Mutating an antibody Fv against RsmD

The target was bacterial 16S rRNA (guanine(966)-N(2))-methyltransferase RsmD, whose residues carry no prefix: MRVISGLCKGRKLVKLSGSQIRPTSDRTRESIFNILGQKVKKAKVLDLFAGTGALGIEALSRGACHTTFVDISCGIIHQNVKLCSFEEKAMVICCDIIKENIPVGLNEHRFDIVFIDPPYGKGYIEITFQKELFTDLINDNCIIIAEQSCKEDLQIKLPTLDIYRQKKYSKTNIYFIKKI

The starting Fv, numbered sequentially along its heavy (H:) and light (L:) chains, was: VH: QVQLLESGGKLVKPGGSLRLSCAASGFTIRYYNMIWIRQAPGKGLEWISYISYYLDRTIYADSLMGRFTISRDNAKNSLYLQMNSLRTEDTAVYYCARAGYIYSSVIVSFRVIDHWGQGTLVTVSS VL: DIVMTQSPLSLPVTPGEPASISCRSSQSLEKDGYFNLLEWYLQKPGQSPQLLIYLASNRASGVPDRFSGSGSGTDFTLKISRVEAEDAGVYYCMQSLEPPYTFGGGTKVEIK

Structure prediction before any mutation:
């Protein structure tokens, strides 16, 4: 897995070991960032269930000004941020999002882009949306990108969020979600 | 300004009960893990109880299980410690503390005890 | 529970001289192959504890650079390069790897 475009194009990232976290494919990342386009420039990014940090790092490489990474395991994200020299634009928070609330953004970030790419089949996207203060972490123009197995169907029960675009691949669905 | 203010410490007889309070200001208690720590006179620090901000899960030091109960009231922004069956070895200054993430100067953050109250003295004596 | 052992118990120091405090844990405090979940606290006379060092080596906000933490796994050290009068008090290490969080027995630093 490597950075596709931008400041760190071609940089090979450290991969996860084990079966609990599946990294987003290069093809899927390229598609997401083609859709995001110029919105990435100077964006404040939140990468939930960050895994290797590939999504948040790609955003930084394409001109995002900051990424906060959240995952239960932070060692690989830390290494990859350092490999790409993004230490000054990154914050890595070691948190179990399922068992804990999402940390309040004490860095005063109201995020412009949020990635949500949890393990499949566990309803973790819906749980994330129901976390207290989640909508307070995002600005009014925020784009939320959620990845889910093609065997699932995302149901948003919050009146403040709406799916406005969906992309289907052979094994995955990518949902683009906005604040109403 | 983050502040934690303990109250309720006093002299009680062995076997008695006492409830300690901790009023928080400058932050919202419900988003932090909250902790009671005690220090017997002339002795070191002893962690005694912890309440998670998510689902109010509680953990106690083994020697205190069953006698003490930690709780919080998010509407009052306050933490409590109910102490029952008090013993002379429970004589200590009791500190309220919070555990949260440090967001400045560091690219990786773990939950850390970053603020302590002033403490309240509990004396258990016949 | 993880047992934390500090040495020395008492450390008299002449102002301007270095000080070194050792902390050992009964098991590794390493997480994710990289981070050491060990904190240092200072309790000045008549005060509550205050955070000095987190993640073994990071200084908390407002802590002077004469304080440094080092070590990994089970062995950790706090150093004061040039002790000042205001540094007097009891220093505690604490593991933050898993509840119950546990403290070392403390090291009393006295200024001579």
């Amino acid at each position: 897995m490597r950075v596709i475009s931008g400041l760190c194009k071609g940089r090979k990232l450290v991969k996860l070991s084990g079966s609990q976290i599946r990294p987003t494919s290069d093809r899927t990342r390229e598609s997401i960032f083609n859709i995001l386009g110029q919105k990435v420039k100077k964006a404040k990014v939140l990468d939930l269930f960050a895994g290797t940090g590939a999504l948040g790092i790609e955003a930084l490489s394409r001109g995002a000004c900051h990424t906060t990474f959240v995952d239960i395991s932070c060692g690989i994200i830390h290494q990859n941020v350092k490999l790409c020299s993004f230490e000054e634009k990154a914050m890595v928070i070691c948190c179990d999002i399922i068992k804990e609330n999402i940390p309040v953004g004490l860095n005063e970030h109201r995020f412009d882009i949020v990635f949500i790419d949890p393990p499949y089949g566990k309803g973790y996207i819906e749980i994330t949306f129901q976390k207290e203060l989640f909508t307070d972490l995002i600005n009014d123009n925020c784009i939320i990108i959620a990845e889910q197995s093609c065997k699932e169907d995302l149901q948003i029960k919050l009146p403040t969020l709406d799916i406005y675009r969906q992309k289907k691949y052979s094994k995955t669905n990518i949902y683009f979600i906005k604040k109403i | 300004q983050v502040q934690l203010l303990e109250s309720g410490g006093k002299l009680v007889k062995p076997g008695g009960s006492l409830r300690l309070s901790c009023a928080a200001s400058g932050f919202t208690i419900r988003y932090y893990n909250m902790i009671w720590i005690r220090q017997a006179p002339g002795k070191g620090l002893e962690w005694i109880s912890y309440i998670s901000y998510y689902l109010d899960r509680t953990i106690y030091a083994d020697s205190l299980m069953g006698r003490f109960t930690i709780s919080r009231d998010n509407a009052k922004n306050s933490l409590y410690l109910q102490m029952n069956s008090l013993r002379t070895e429970d004589t200590a200054v009791y500190y309220c503390a919070r555990a949260g993430y440090i967001y400045s100067s560091v690219i990786v953050s773990f939950r850390v005890i970053d603020h302590w109250g002033q403490g309240t003295l509990v004396t258990v004596s016949s | 529970d993880i047992v934390m052992t500090q040495s020395p118990l008492s450390l008299p120091v002449t102002p301007g001289e270095p000080a070194s405090i050792s902390c050992r844990s009964s098991q590794s405090l390493e997480k994710d192959g990289y981070f050491n979940l060990l904190e240092w606290y200072l309790q000045k006379p008549g005060q509550s504890p205050q955070l000095l060092i987190y993640l073994a080596s990071n200084r908390a906000s407002g802590v002077p650079d004469r304080f440094s933490g080092s070590g990994s796994g089970t062995d950790f050290t706090l150093k004061i390069s040039r002790v000042e009068a205001e540094d007097a008090g009891v220093y505690y290490c604490m593991q933050s790897l898993e509840p119950p969080y546990t403290f070392g027995g403390g090291t009393k630093v006295e200024i001579k």

All structures and changes in binding were computed predictions, with nothing measured in the lab.

Variant 1. Carrying H:I107L/L:D32R, the binder was predicted to bind far more weakly than the starting design. H:I107, in CDR-H3, had packed against E87 and formed a backbone hydrogen bond with strand residue V92. L:D32, in CDR-L1, had hydrogen-bonded to S73 and the C74 backbone. The variant could not be placed reliably, so its contacts were unknown and neither mutation could be singled out. The start remained the running best.

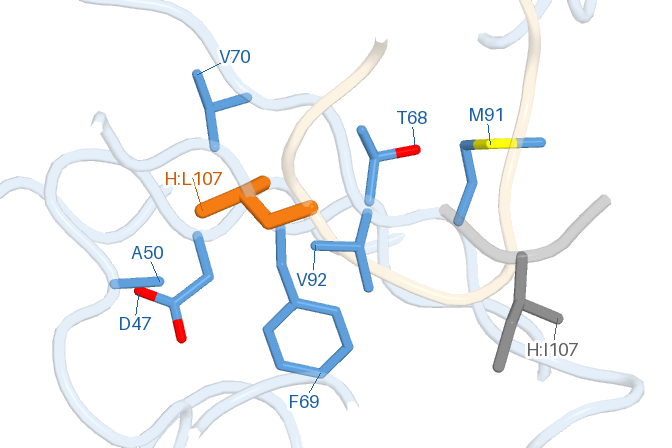
H:I107L laid onto the earlier pose near V70, M91 and V92, with the old side chain gray, the new one orange and target residues blue. Here and below, any dashes link polar atoms that lie close in one sampled model; some don't hold up in repeat predictions, and the text doesn't count them.

Variant 2. Under H:I107W/L:F35M, predicted affinity fell steeply, and the pair was dropped. L:F35 had rested against helix residues C74, G75 and H78. Methionine gave up that flat ring, while tryptophan added bulk where H:I107 met the strand. Either might have spoiled the fit, but no dependable pose emerged to show which.

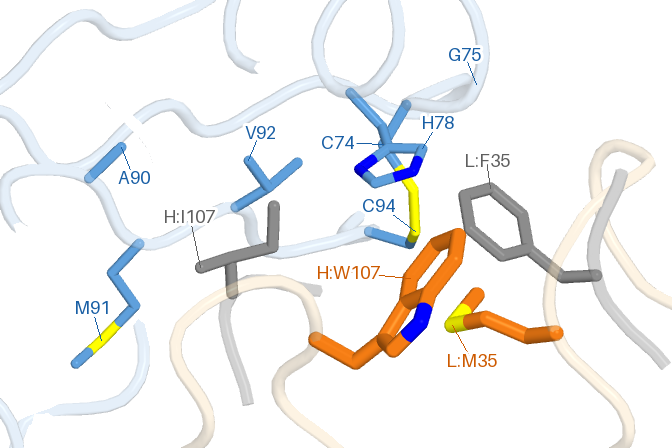
H:I107W/L:F35M with C74, G75, H78 and V92.

Variant 3. The predicted effect of L:Y34E/L:F35Y was strongly unfavorable, and neither mutation was kept. Both original rings had packed against H78, with L:F35 also covering C74 and G75. The replacements each hydrogen-bonded to H78 instead, and H:R30 lost its packing against E132. Polar bonds, which must compete with water, seemed a poor exchange for aromatic packing on this helix.

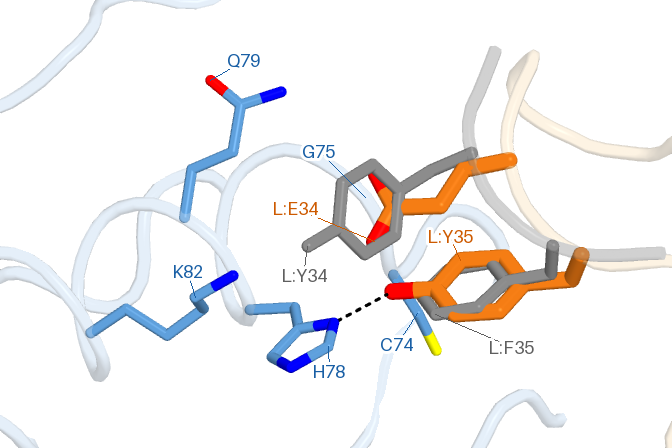
L:Y34E/L:F35Y with C74, G75, H78 and Q79.

Variant 4. With H:Y101R/L:D32S, the modelled interaction was much weaker than that of the running best, which stayed unchanged. H:Y101, in CDR-H3, had packed against I93 and P103 while hydrogen-bonding to E100 and the C94 backbone. Arginine removed its ring, and serine removed the L:D32 carboxylate beside S73 and C74. The pose was too uncertain to reveal new contacts or divide the blame.

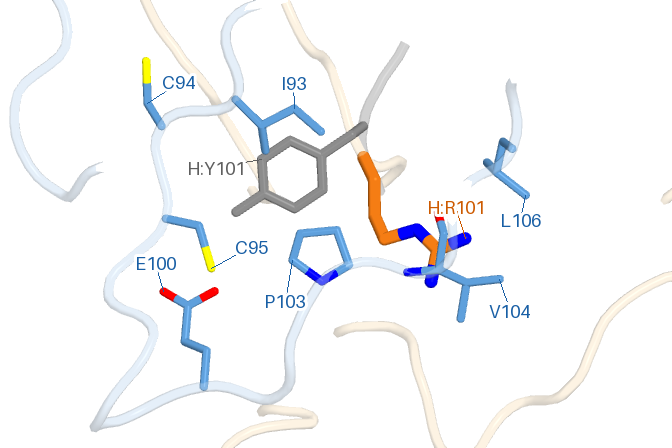
H:Y101R laid onto the earlier pose among I93, C94, E100 and P103.

Variant 5. Under H:S105R/H:R111K, computed affinity rose, and this variant became the running best. H:105 made no stable target contact as serine or arginine, and H:K111 preserved the salt bridge that H:R111 had made with E100. Elsewhere, H:Y101 gained packing against C95 and H:Y103 against P103, while H:R30 lost packing against E132. CDR-H3 may have settled more closely onto the target, but contacts at the two mutated positions did not explain the gain.

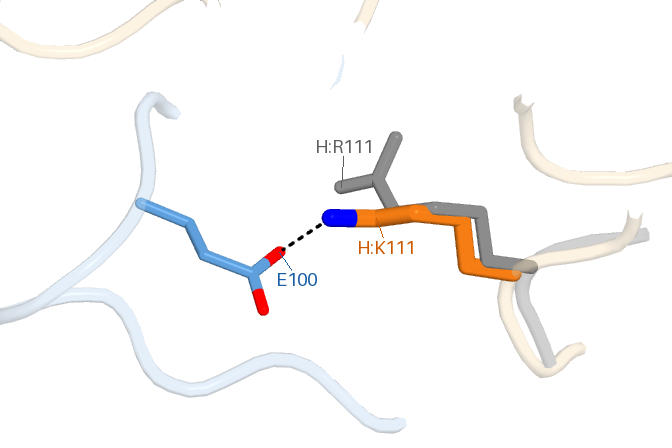
H:R111K beside E100.

Variant 6. H:Y53N was predicted to favor binding and was carried forward. In the running best, this CDR-H2 tyrosine had only packed against loop residue N101. Asparagine kept that packing and added a hydrogen bond to the N101 backbone, although H:Y103 lost its contact with P103. The short amide probably suited the loop's exposed backbone better than a large ring did.

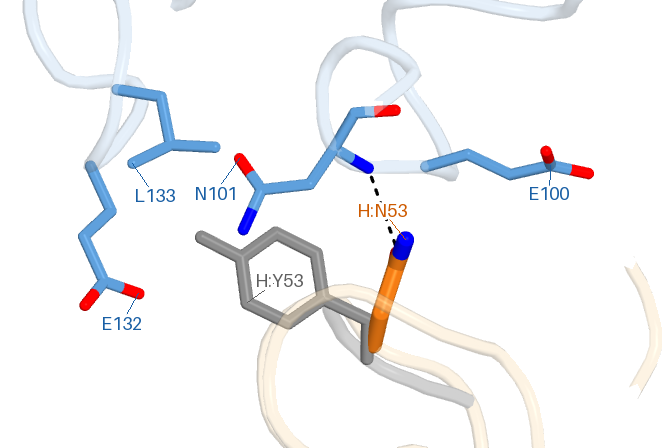
H:Y53N with E100, N101, E132 and L133.

Variant 7. Carrying H:Y101R alone, the binder formed a far weaker predicted interaction than the running best, and the mutation was discarded. Tyrosine had packed against I93, C95 and P103 and hydrogen-bonded to E100. Arginine instead formed a salt bridge with E108 in a shifted pose. H:R105 picked up contacts with E88 and V92, but H:N53 lost its bond to N101 and H:V108 left H78 and V92. A new charge pair apparently could not replace a ring seated on this largely nonpolar patch.

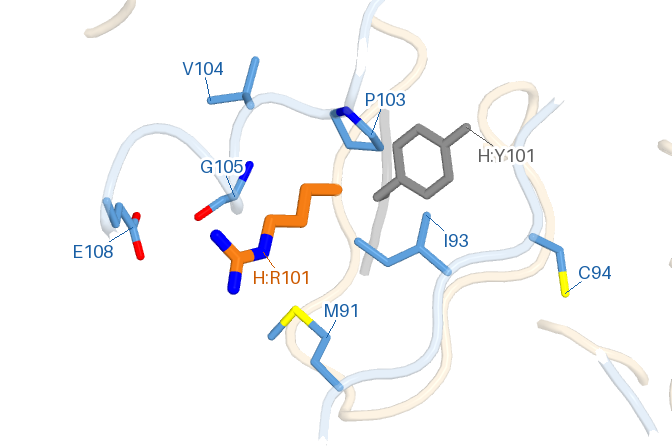
H:Y101R with I93, C94, P103 and E108.

Variant 8. Under H:Y103S, expected affinity dropped sharply, so the tyrosine stayed. It had packed against M91 and G105, whereas serine made no lasting contact. The binder shifted: H:R30 exchanged its salt bridge with E132 for one with D136, H:Y32 left V104, and H:N53 lost its bond to N101. Despite some new packing elsewhere, the result suggested that the large side chain at H:103 helped hold the whole pose in place.

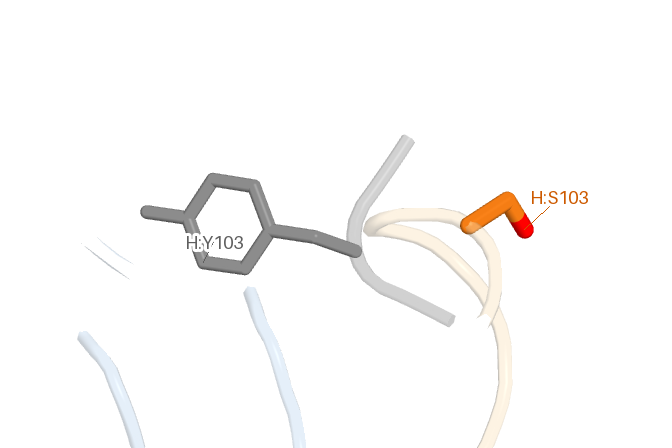
H:Y103S, with the old binder laid onto the new pose and no target residue close enough to draw.

Variant 9. The computed effect of H:Y101L/H:F110Y was heavily unfavorable, and the pair was set aside. H:L101 touched only G105. H:Y110, which as phenylalanine had packed against C94, took over the former H:Y101 site, contacting I93, C95 and P103 and hydrogen-bonding to E100 and the C94 backbone. In this shifted pose H:V106 paired with V92, while the H:R30–E132, H:N53–N101 and H:Y54–K131 contacts disappeared. Filling the aromatic site from another loop position seemed to pull the binder out of register.

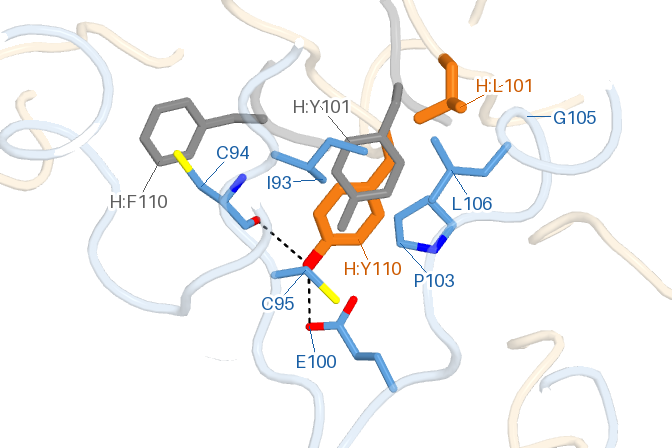
H:Y101L/H:F110Y with I93, C95, E100, P103 and G105.

Variant 10. Carrying H:V108F/H:S109F, the binder was predicted to hold the target far less well than the running best, and both mutations were dropped. H:V108 had packed against H78 and V92, and H:S109 had paired its backbone with V92 and C94. Those backbone bonds moved to H:F108, leaving H:F109 merely packed against C94. H:Y101 also lost I93 and E100, and H:Y32 lost V104. Two bulky rings probably forced the strand pairing to slip by one residue.

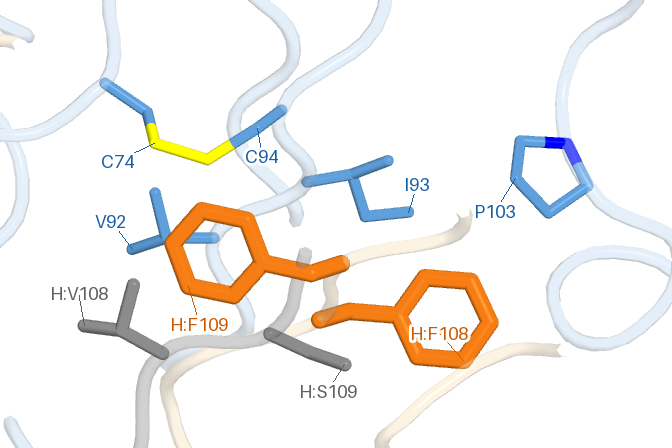
H:V108F/H:S109F, with the old binder laid onto the new pose, beside C74, V92, I93 and C94.

Variant 11. Under H:N53Y/H:Y54W, modelled affinity declined, and the running best was retained. Restoring tyrosine at H:53 kept the packing against N101 but removed the backbone hydrogen bond. H:Y54 had lain against I98, K99, E100 and K131; tryptophan kept the latter two and traded the others for N101 and Q130. In light of variant 6, the reversion likely contributed to the decline, leaving the effect of tryptophan unresolved.

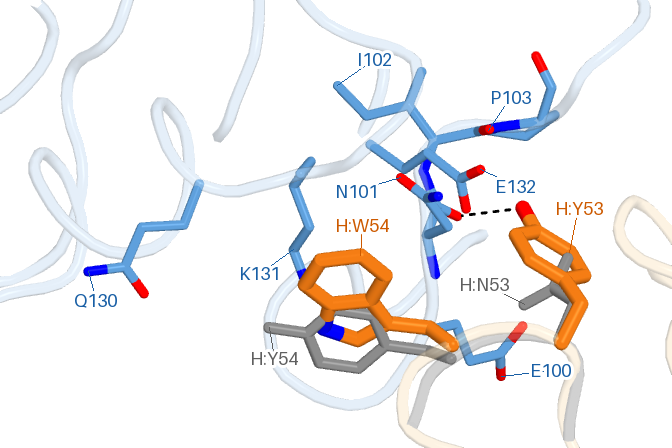
H:N53Y/H:Y54W with E100, N101, Q130 and K131.

Variant 12. H:Y101W was predicted to be roughly neutral for binding and was not adopted. Tryptophan preserved the packing against I93, C95 and P103. It packed against E100 where tyrosine had hydrogen-bonded to it, and it bonded to the C94 backbone, while H:N33 supplied a new bond to E100. Set against the arginine and leucine variants, this suggested that the site favored an aromatic ring able to donate a hydrogen bond.

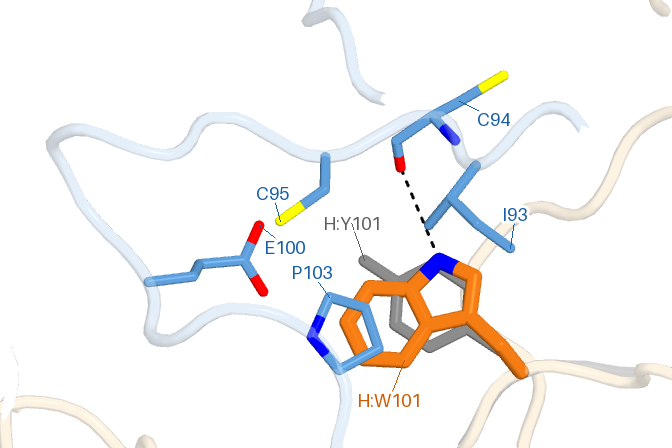
H:Y101W with I93, C94, C95, E100 and P103.

Variant 13. With H:A99Y/L:K31Y, the predicted interaction was stronger than that of the running best, and both mutations were kept. L:K31, in CDR-L1, had only grazed I72, whereas tyrosine packed against it and hydrogen-bonded to its backbone. H:99 had no persistent target contact before or after. H:Y103 gained P103 and L106, and H:F110 gained C74, while the H:N53–N101 and H:V108–V92 packing and the L:D32–S73 bond were lost. The I72 contact offered a plausible explanation, but H:Y99 might also have helped by shaping CDR-H3.

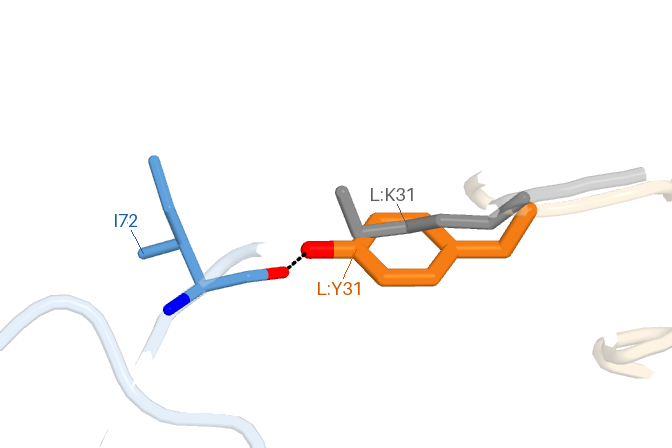
L:K31Y beside I72.

Variant 14. Under L:E98Q, predicted affinity stayed about level, and the running best did not change. Neither glutamate nor glutamine at this CDR-L3 position held a target contact, which probably explained why removing the charge mattered so little.

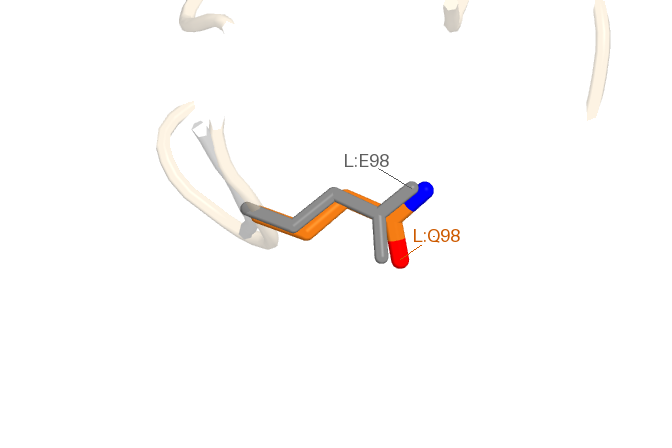
L:E98Q, with no target residue close enough to draw.

The best design overall was variant 13, carrying H:Y53N/H:A99Y/H:S105R/H:R111K/L:K31Y. It had a confidently modelled interface and was predicted to bind far better than the start.

Its sequence was: VH: QVQLLESGGKLVKPGGSLRLSCAASGFTIRYYNMIWIRQAPGKGLEWISYISNYLDRTIYADSLMGRFTISRDNAKNSLYLQMNSLRTEDTAVYYCARYGYIYSRVIVSFKVIDHWGQGTLVTVSS VL: DIVMTQSPLSLPVTPGEPASISCRSSQSLEYDGYFNLLEWYLQKPGQSPQLLIYLASNRASGVPDRFSGSGSGTDFTLKISRVEAEDAGVYYCMQSLEPPYTFGGGTKVEIK

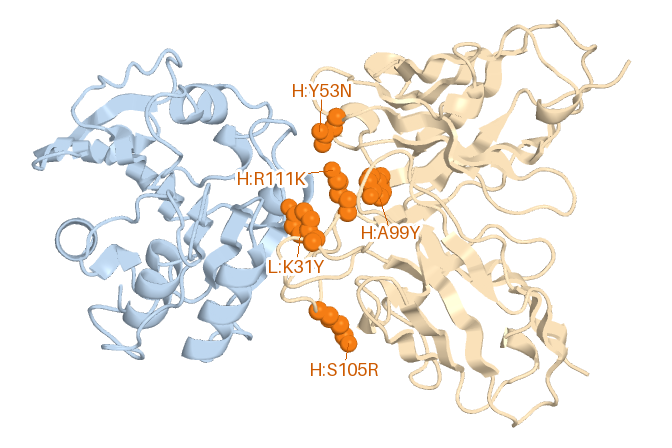
The final complex, with the target pale blue, the binder pale orange and side chains that differ from the start as orange spheres.

Against this target, the predictions favored a CDR-H3 lying along the V92–C94 strand, paired through the backbones of H:I107 and H:S109, with compact side chains at H:108 and H:109. Aromatic residues flanked that pairing: tyrosine or tryptophan at H:101 over I93, C95 and P103, tyrosine at H:103 toward G105 and L106, and H:F110 against C74 and C94.

Around this core, the favored design placed a positive charge at H:111 beside E100, a small amide at H:53 against the N101 backbone, and H:R30 beside E132. H:Y31, H:Y32 and H:Y54 packed against V104 and the neighboring loops. In CDR-L1, L:Y31 met I72, L:D32 bonded to the backbone at the start of the helix, and L:Y34 and L:F35 covered its face.

The predictions argued against arginine at H:101 and serine at H:103. They also disfavored, though only in paired mutations, replacing H:I107 or L:D32, crowding the strand with rings, and trading helix packing for polar bonds. New contacts did not compensate when the pose or strand register shifted.